# Nanobody variants against a gammaproteobacterial transcriptional regulator

The target was a transcriptional regulator from Gammaproteobacteria, possibly a single domain of it: MVVVIDGLSQLEYDRTKPLPHKQQLALDRMDLKMDQGIQLPAGRQDSPNSLQRAQFVALQLIQAVEDGNEPMAAATCAYLAERIPELQQIMAEHKPTGMHLDLVFDRPFMNEMKIEFFDPSGAQ

The starting binder was a 116-residue nanobody: EVQLVESGGGLVQPGRSLTLSCAASGFSVRAAWLGWYRQAPGKQRELVAAIFLRSPTYADSVKGRFTISRDNAKNSIYLQMNSLRPEDTALYYCAAEDFSDAEEYWGQGTQVTVSS

The predicted pose of the binder on its target:
């Protein structure tokens, strides 16, 4: 799983490495806190689903990376990678209207600067 | 060594305001879950307000009246309590959780009594 900010890879999480036991407990503790409800822009969610949790945690991850808050970045990154096995990238773009955040499930981050053909036919 | 020390409790009249403080040492409040709990006699401890990552949340009974905040420079957490009611009478606890090691820390509590 890769964290990408403005097209640049900032963090990579290797799911093939064992998560230390204390970190596994920390992920469970994060879920217990979110079970109490989370505040999203659309309002409070008393029983947030996996996607709502992912959106909430991903915003915190991007801000932690940008602030140089390594403990927060590590905790939030591990949560997303371990709780959402299909998640390939967390992409943030700073636009004039504000930050845009995308969760990418369909492909890994590649420096695929290779020339895209007229492409949609080449992908699955 | 981790410590949480609450202060600012006391006896206040209904409708008044009070600010609770919690000074943290031995860990940074920047990277923790932070919360205020309260326990009235004969009742279970309940969450009053929390900051999860960077987002505050509140119990329904205190929404619009209480505000949780964090001061990273002072390594401290605050609870501003406005429009206090007799039912807010409780022992108030500061709590923190460091996500790097799954450790939960508690203060000893500060008493808030709201009475005429």
């Amino acid at each position: 799983m890769v964290v990408v900010i403005d097209g640049l890879s900032q963090l990579e999480y290797d799911r093939t490495k064992p998560l230390p036991h204390k970190q596994q407990l920390a992920l469970d503790r994060m879920d217990l806190k979110m079970d109490q409800g989370i505040q999203l822009p659309a309002g409070r969610q008393d029983s947030p689903n996996s996607l709502q949790r992912a959106q909430f945690v991903a915003l915190q991850l991007i801000q932690a990376v940008e602030d140089g808050n390594e403990p927060m970045a590590a905790a939030t990154c591990a949560y997303l990678a371990e709780r959402i096995p299909e998640l390939q990238q967390i992409m943030a773009e700073h636009k004039p209207t504000g930050m845009h955040l995308d969760l990418v499930f369909d492909r890994p981050f590649m420096n695929e600067m290779k020339i895209e053909f007229f492409d949609p036919s080449g992908a699955q | 060594e981790v410590q949480l020390v609450e202060s600012g409790g006391g006896l206040v009249q209904p409708g008044r305001s009070l600010t609770l403080s919690c000074a943290a040492s031995g860990f940074s409040v920047r990277a923790a879950w932070l919360g205020w709990y309260r326990q009235a006699p004969g009742k279970q401890r309940e969450l009053v307000a929390a900051i999860f990552l960077r987002s505050p949340t509140y119990a329904d009974s205190v929404k619009g009246r209480f505000t949780i905040s964090r001061d990273n420079a002072k390594n401290s957490i605050y609870l501003q309590m406005n429009s206090l009611r007799p039912e807010d009478t409780a022992l108030y606890y500061c709590a923190a959780e460091d996500f790097s090691d799954a450790e939960e820390y508690w203060g000893q509590g500060t008493q808030v009594t709201v009475s005429s």

The site was mostly helical. The target offered a hydrophobic patch around Met30, Met34, Phe56 and Met72, bordered by charged residues including Arg29, Lys33 and Asp67. Numbering runs sequentially along each chain and follows no antibody scheme. All structures and changes in binding described here were computed, and none was measured.

## CDR2 and the hydrophobic patch

The first trial changed the binder's phenylalanine 52 to leucine, which was predicted to boost binding. The ring had rested against target Met30, Lys33, Met34 and Phe56, whereas leucine kept Phe56 and reached Gln60 and Met72. Binder Trp33 took over Met34 and also met Phe56, and binder Arg30 settled against target Asn69. The smaller side chain may have let its neighbour share the patch more comfortably. Leu52 entered the baseline, the best design so far.

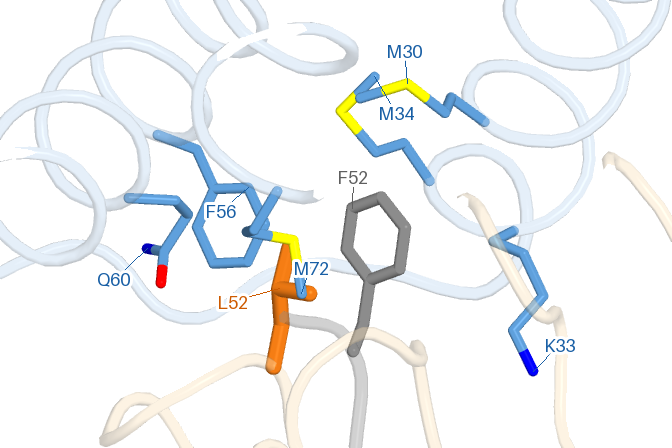
Phenylalanine 52 to leucine, with the old side chain gray, the new one orange, and target Met30, Lys33, Met34, Phe56, Gln60 and Met72 blue. Each close-up shows one of several predicted models, with close polar atoms joined by dashes; the text follows the consensus of the predictions, so the two can differ.

## The CDR3 acids and the CDR1 tryptophan

Mutating aspartate 101 to serine in CDR3 gave a poorer predicted binder. Both side chains only grazed target Lys22, though binder Trp33 lost its contact with target Met34. The cost may have been indirect, through loop shape or charge, and Asp101 stayed.

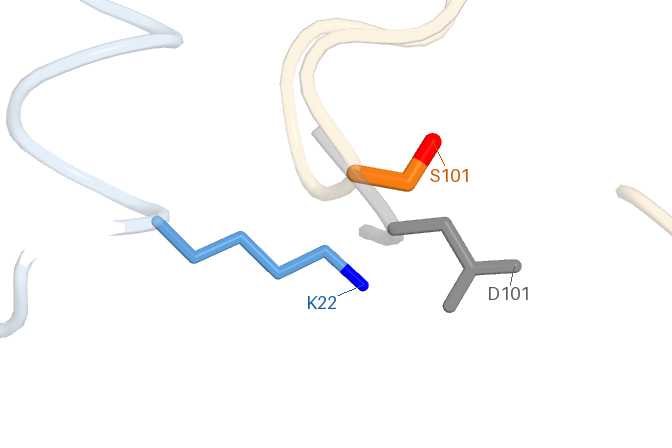
Aspartate 101 to serine, beside target Lys22.

In CDR1, tryptophan 33 to histidine was predicted to destabilize the complex greatly. The indole had covered target Lys33, Met34 and Phe56, and the variant could not be placed reliably. A smaller, more polar ring probably could not replace that broad surface.

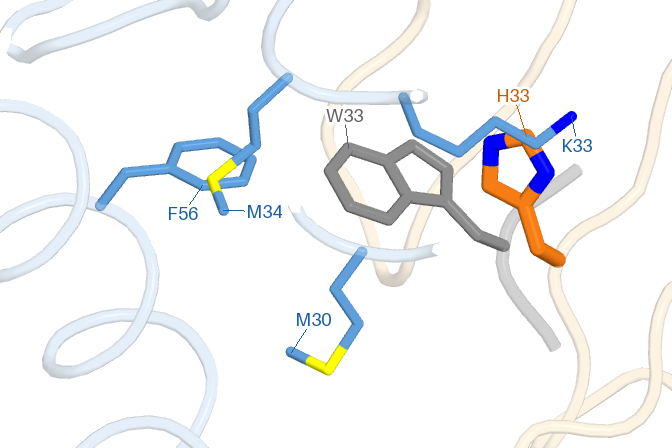
Tryptophan 33 to histidine, with target Met30, Lys33, Met34 and Phe56.

With tryptophan 33 to glycine, predicted affinity was lower than the baseline's. Glycine scarcely reached target Lys33, and the binder shifted. Its Leu52 left target Gln60 and picked up Met30, Lys33 and Met34, while its framework Tyr37 lost a hydrogen bond and packing with target Gln36. Leucine may have partly filled the vacancy, but Trp33 was retained.

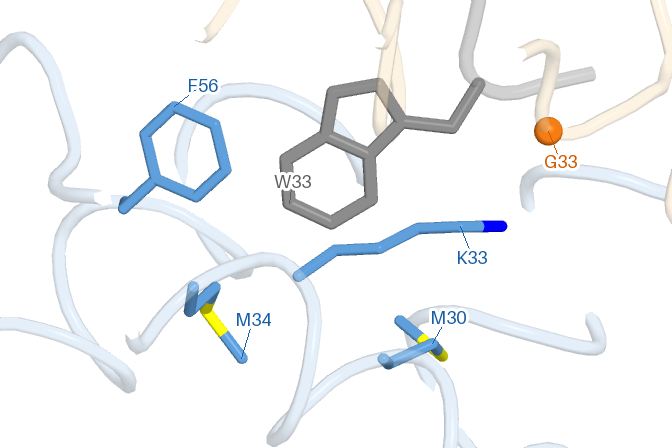
Tryptophan 33 to glycine, with target Met30, Lys33, Met34 and Phe56.

Glutamate 103 to phenylalanine, in CDR3, was far inferior by the score. The glutamate had no persistent target partner in this baseline, yet the variant had no trustworthy docked position. The contacts did not explain the loss, and the mutation was dropped.

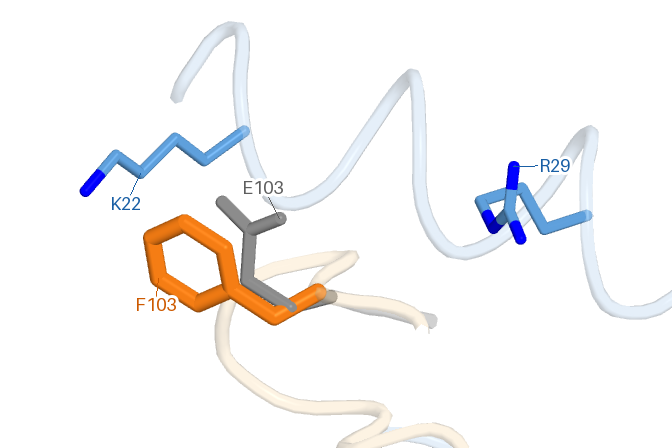
Glutamate 103 to phenylalanine, near target Lys22 and Arg29.

## CDR1 and CDR2 around target Asn69 and Met72

Changing alanine 31 to asparagine in CDR1 raised predicted affinity. Alanine had leaned on target Pro71, while the amide instead formed a hydrogen bond to Asn69 in a target loop. That polar pairing apparently outweighed binder Trp33's withdrawal from target Met34 and Phe56. Asn31 joined Leu52 in the baseline.

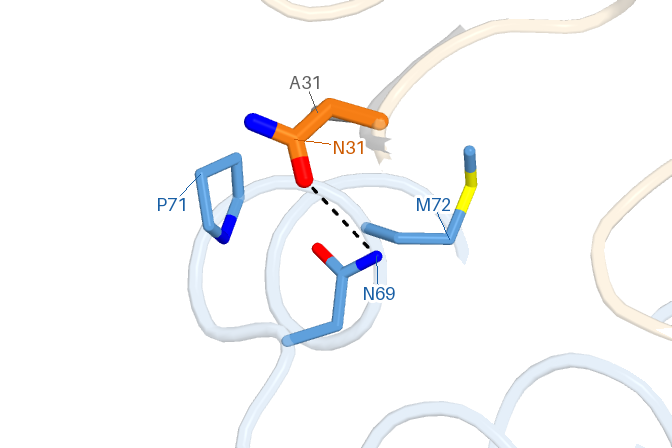
Alanine 31 to asparagine, with target Asn69, Pro71 and Met72.

The next trial, leucine 53 to phenylalanine in CDR2, was predicted to diminish binding. Leucine had fitted among target Gln60, Gln63, Ala64 and Met72, and the ring traded Gln63 and Ala64 for Met30, Phe56 and Thr76. Binder Asn31, Trp33 and Ser55 gained packing, but hydrogen bonds vanished between binder Arg30 and the target's Asp67 backbone, and between binder Tyr37 and target Gln36. The bulk seemed to disturb more than it added, so Leu53 remained.

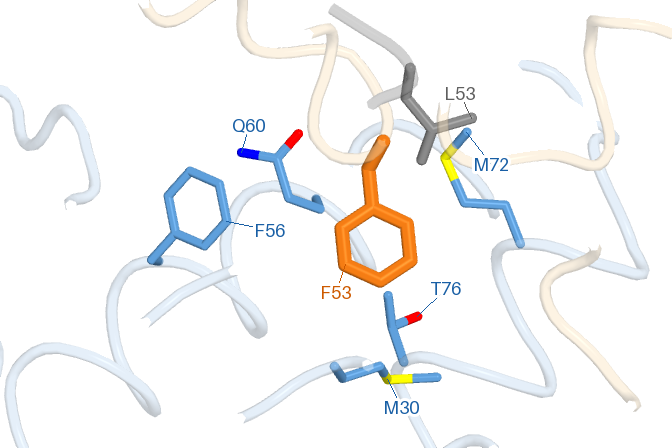
Leucine 53 to phenylalanine, with the old binder superposed on the new pose, among target Met30, Phe56, Gln60, Met72 and Thr76.

Asparagine 31 to lysine made a much poorer predicted binder and was set aside. The hydrogen bond to target Asn69 gave way to contact with Pro71, and binder Phe99 lost target Met72. Binder Trp33 regained target Met34 and Phe56, and binder Tyr37 hydrogen-bonded to target Lys33, evidently without compensating. A long, charged side chain may be poorly accommodated beside the nonpolar proline.

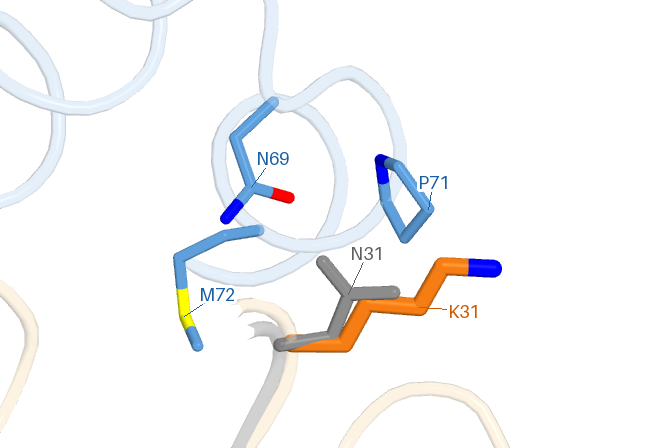
Asparagine 31 to lysine, with target Asn69, Pro71 and Met72.

## Facing the target from Lys22 to Lys33

Predicted affinity fell sharply on mutating tryptophan 33 to valine. In this baseline the indole lay only against target Lys33, yet without it no dependable complex emerged. Valine is hydrophobic but was presumably too short to substitute.

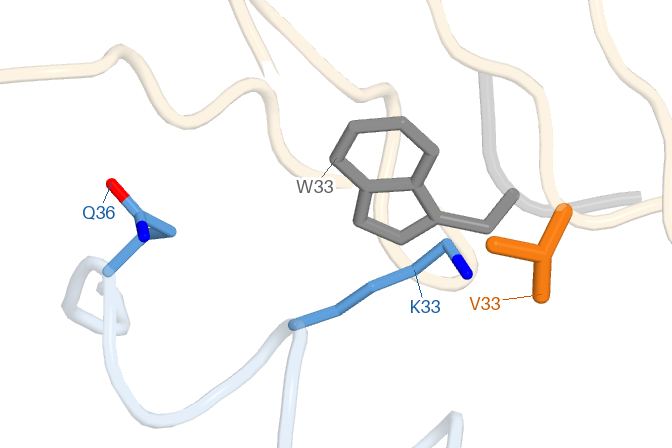
Tryptophan 33 to valine, beside target Lys33 and Gln36.

Aspartate 101 to glycine was predicted to destabilize the complex severely. The aspartate had merely brushed target Lys22, but the variant's placement was uncertain. As serine had also fared worse, the acid may supply useful charge or organize CDR3, with glycine's flexibility adding a further penalty.

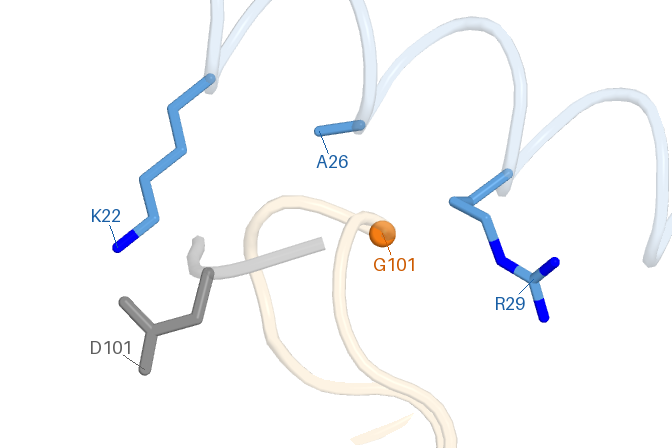
Aspartate 101 to glycine, with the variant superposed on the earlier pose, near target Lys22, Ala26 and Arg29.

Next door, serine 100 to aspartate was inferior by the score. Serine had skimmed target Gln23, and aspartate made similarly light contact with Lys22 and Pro71, while binder Trp33 recovered target Phe56. The new carboxylate formed no salt bridge, so it may have shed water for little return.

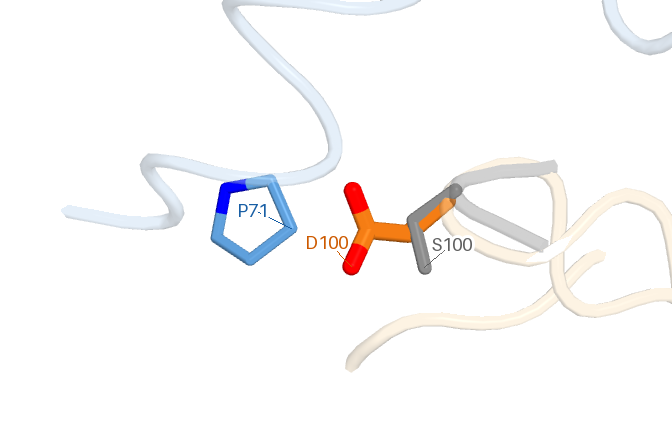
Serine 100 to aspartate, beside target Pro71.

Tryptophan 33 to tyrosine was predicted to diminish binding greatly. Where the indole had lain along target Lys33, the phenol yielded no convincing arrangement. Even a large aromatic substitute was insufficient, suggesting that the fused rings' shape mattered. The baseline still carried only Asn31 and Leu52 as mutations.

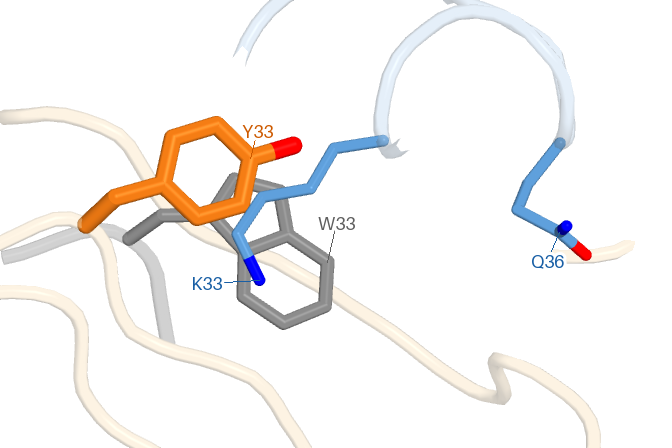
Tryptophan 33 to tyrosine, beside target Lys33 and Gln36.

## CDR1 along target Asp67 to Pro71

Arginine 30 to serine lowered predicted affinity. The binder's backbone hydrogen bond to target Asn69 survived, but packing against Asn69 and the hydrogen bond to the backbone of target Asp67 were lost. Serine probably lacked the reach, and Arg30 was kept.

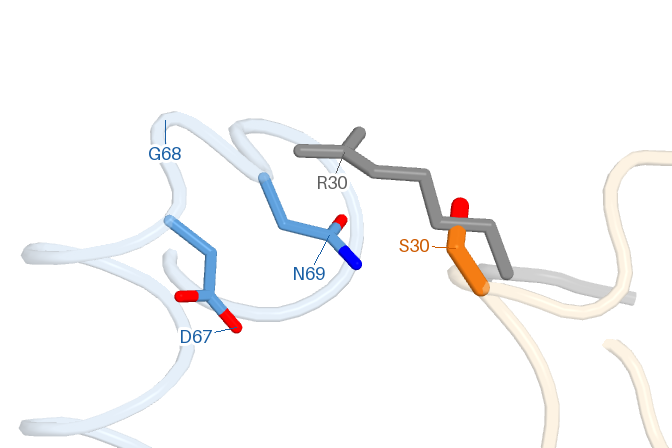
Arginine 30 to serine, with target Asp67, Gly68 and Asn69.

Asparagine 31 to histidine made a far better predicted binder. Histidine gave up the hydrogen bond to target Asn69 and lay against Pro71, while binder Trp33 spread onto target Met30, Met34 and Phe56. Binder Arg30 lost its bond to target Asp67, and binder Tyr37 left target Gln36. Alanine and lysine had also touched Pro71, so that contact alone was no explanation. A flat ring may have fitted the proline better while seating Trp33 more fully. His31 replaced Asn31 in the baseline.

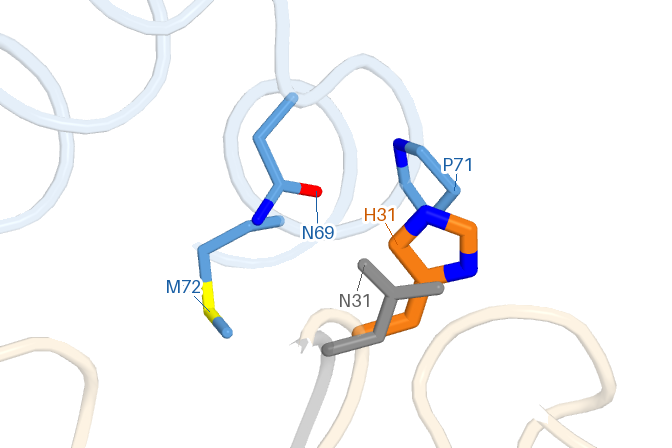
Asparagine 31 to histidine, with target Asn69, Pro71 and Met72.

## CDR3 at target Lys22

The mutation of glutamate 103 to alanine was far inferior by the score. In this baseline the glutamate lay against target Lys22 and formed a salt bridge with it, whereas alanine had no lasting partner. Binder Trp33 also lost target Met30, and binder Arg54 its hydrogen bond to target Gln63. Binder Arg30, Tyr37 and Glu97 gained contacts, and the like charges of binder Asp60 and target Asp46 separated, but these changes did not make up the difference. Since phenylalanine had been costly even with no steady salt bridge to lose, Glu103 probably served a wider electrostatic or structural role. It stayed.

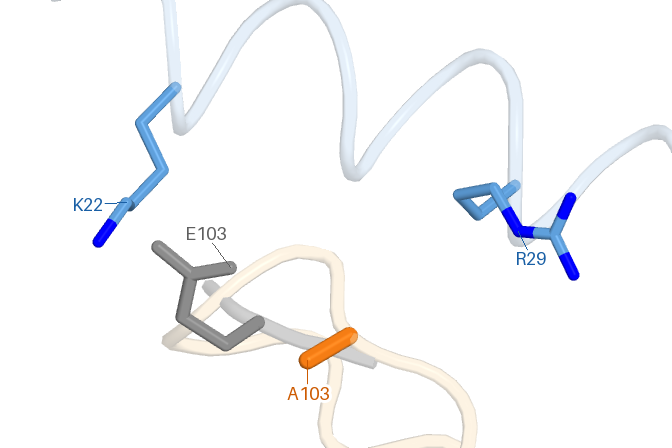
Glutamate 103 to alanine, near target Lys22 and Arg29.

## CDR2 at target Phe56

Leucine 52 to isoleucine was predicted to stabilize the complex. Both isomers touched target Phe56, Gln60 and Met72, so the contacts left the gain unexplained, although branching nearer the backbone may have improved the fit. Ile52 was carried forward.

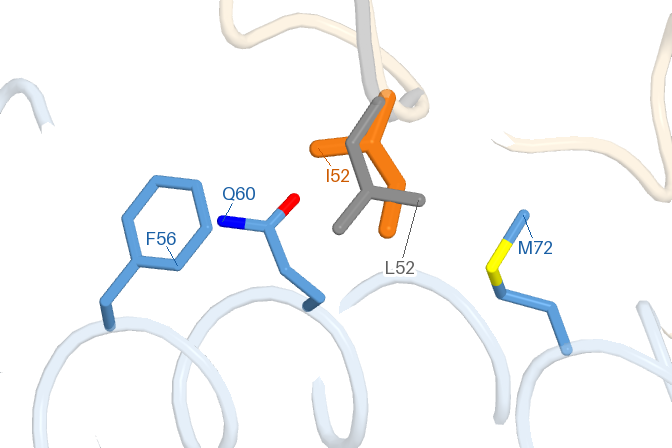
Leucine 52 to isoleucine, with target Phe56, Gln60 and Met72.

## The whole interface

The best design overall combined His31 and Ile52: EVQLVESGGGLVQPGRSLTLSCAASGFSVRHAWLGWYRQAPGKQRELVAAIILRSPTYADSVKGRFTISRDNAKNSIYLQMNSLRPEDTALYYCAAEDFSDAEEYWGQGTQVTVSS

It was a far better predicted binder than the start, and its interface was modelled with confidence.

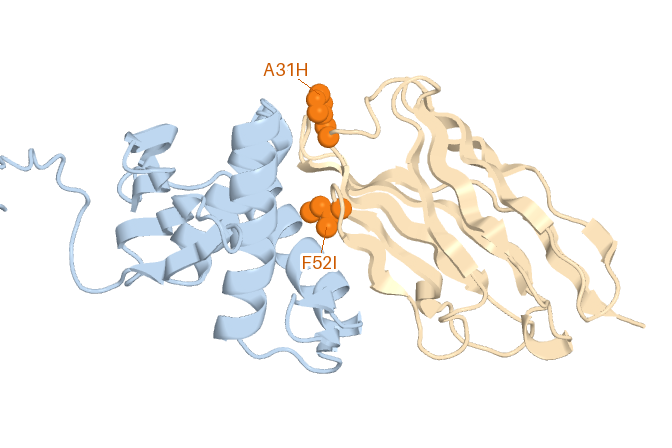
The final complex, with the target pale blue, the binder pale orange, and the side chains that differ from the start, His31 and Ile52, as orange spheres.

The predictions favored covering the target's hydrophobic patch with tryptophan at binder position 33 and branched aliphatic side chains beside it, isoleucine at 52 and leucine at 53. Near target Asn69 and Pro71, they preferred arginine at 30 and histidine at 31. Binder Phe99 added packing on target Met30, Pro71, Met72 and Ala75, though it was never varied.

Against the target's basic edge, the predictions favored an acidic CDR3 that kept Asp101 and Glu103 near target Lys22. Binder Glu97 and Glu104, also untested, supplied the salt bridges to target Arg29 and Lys33. The predictions argued against any of the tested replacements for Trp33, Asp101 or Glu103, and against phenylalanine at 52 or 53, lysine at 31, serine at 30 and an extra acid at 100.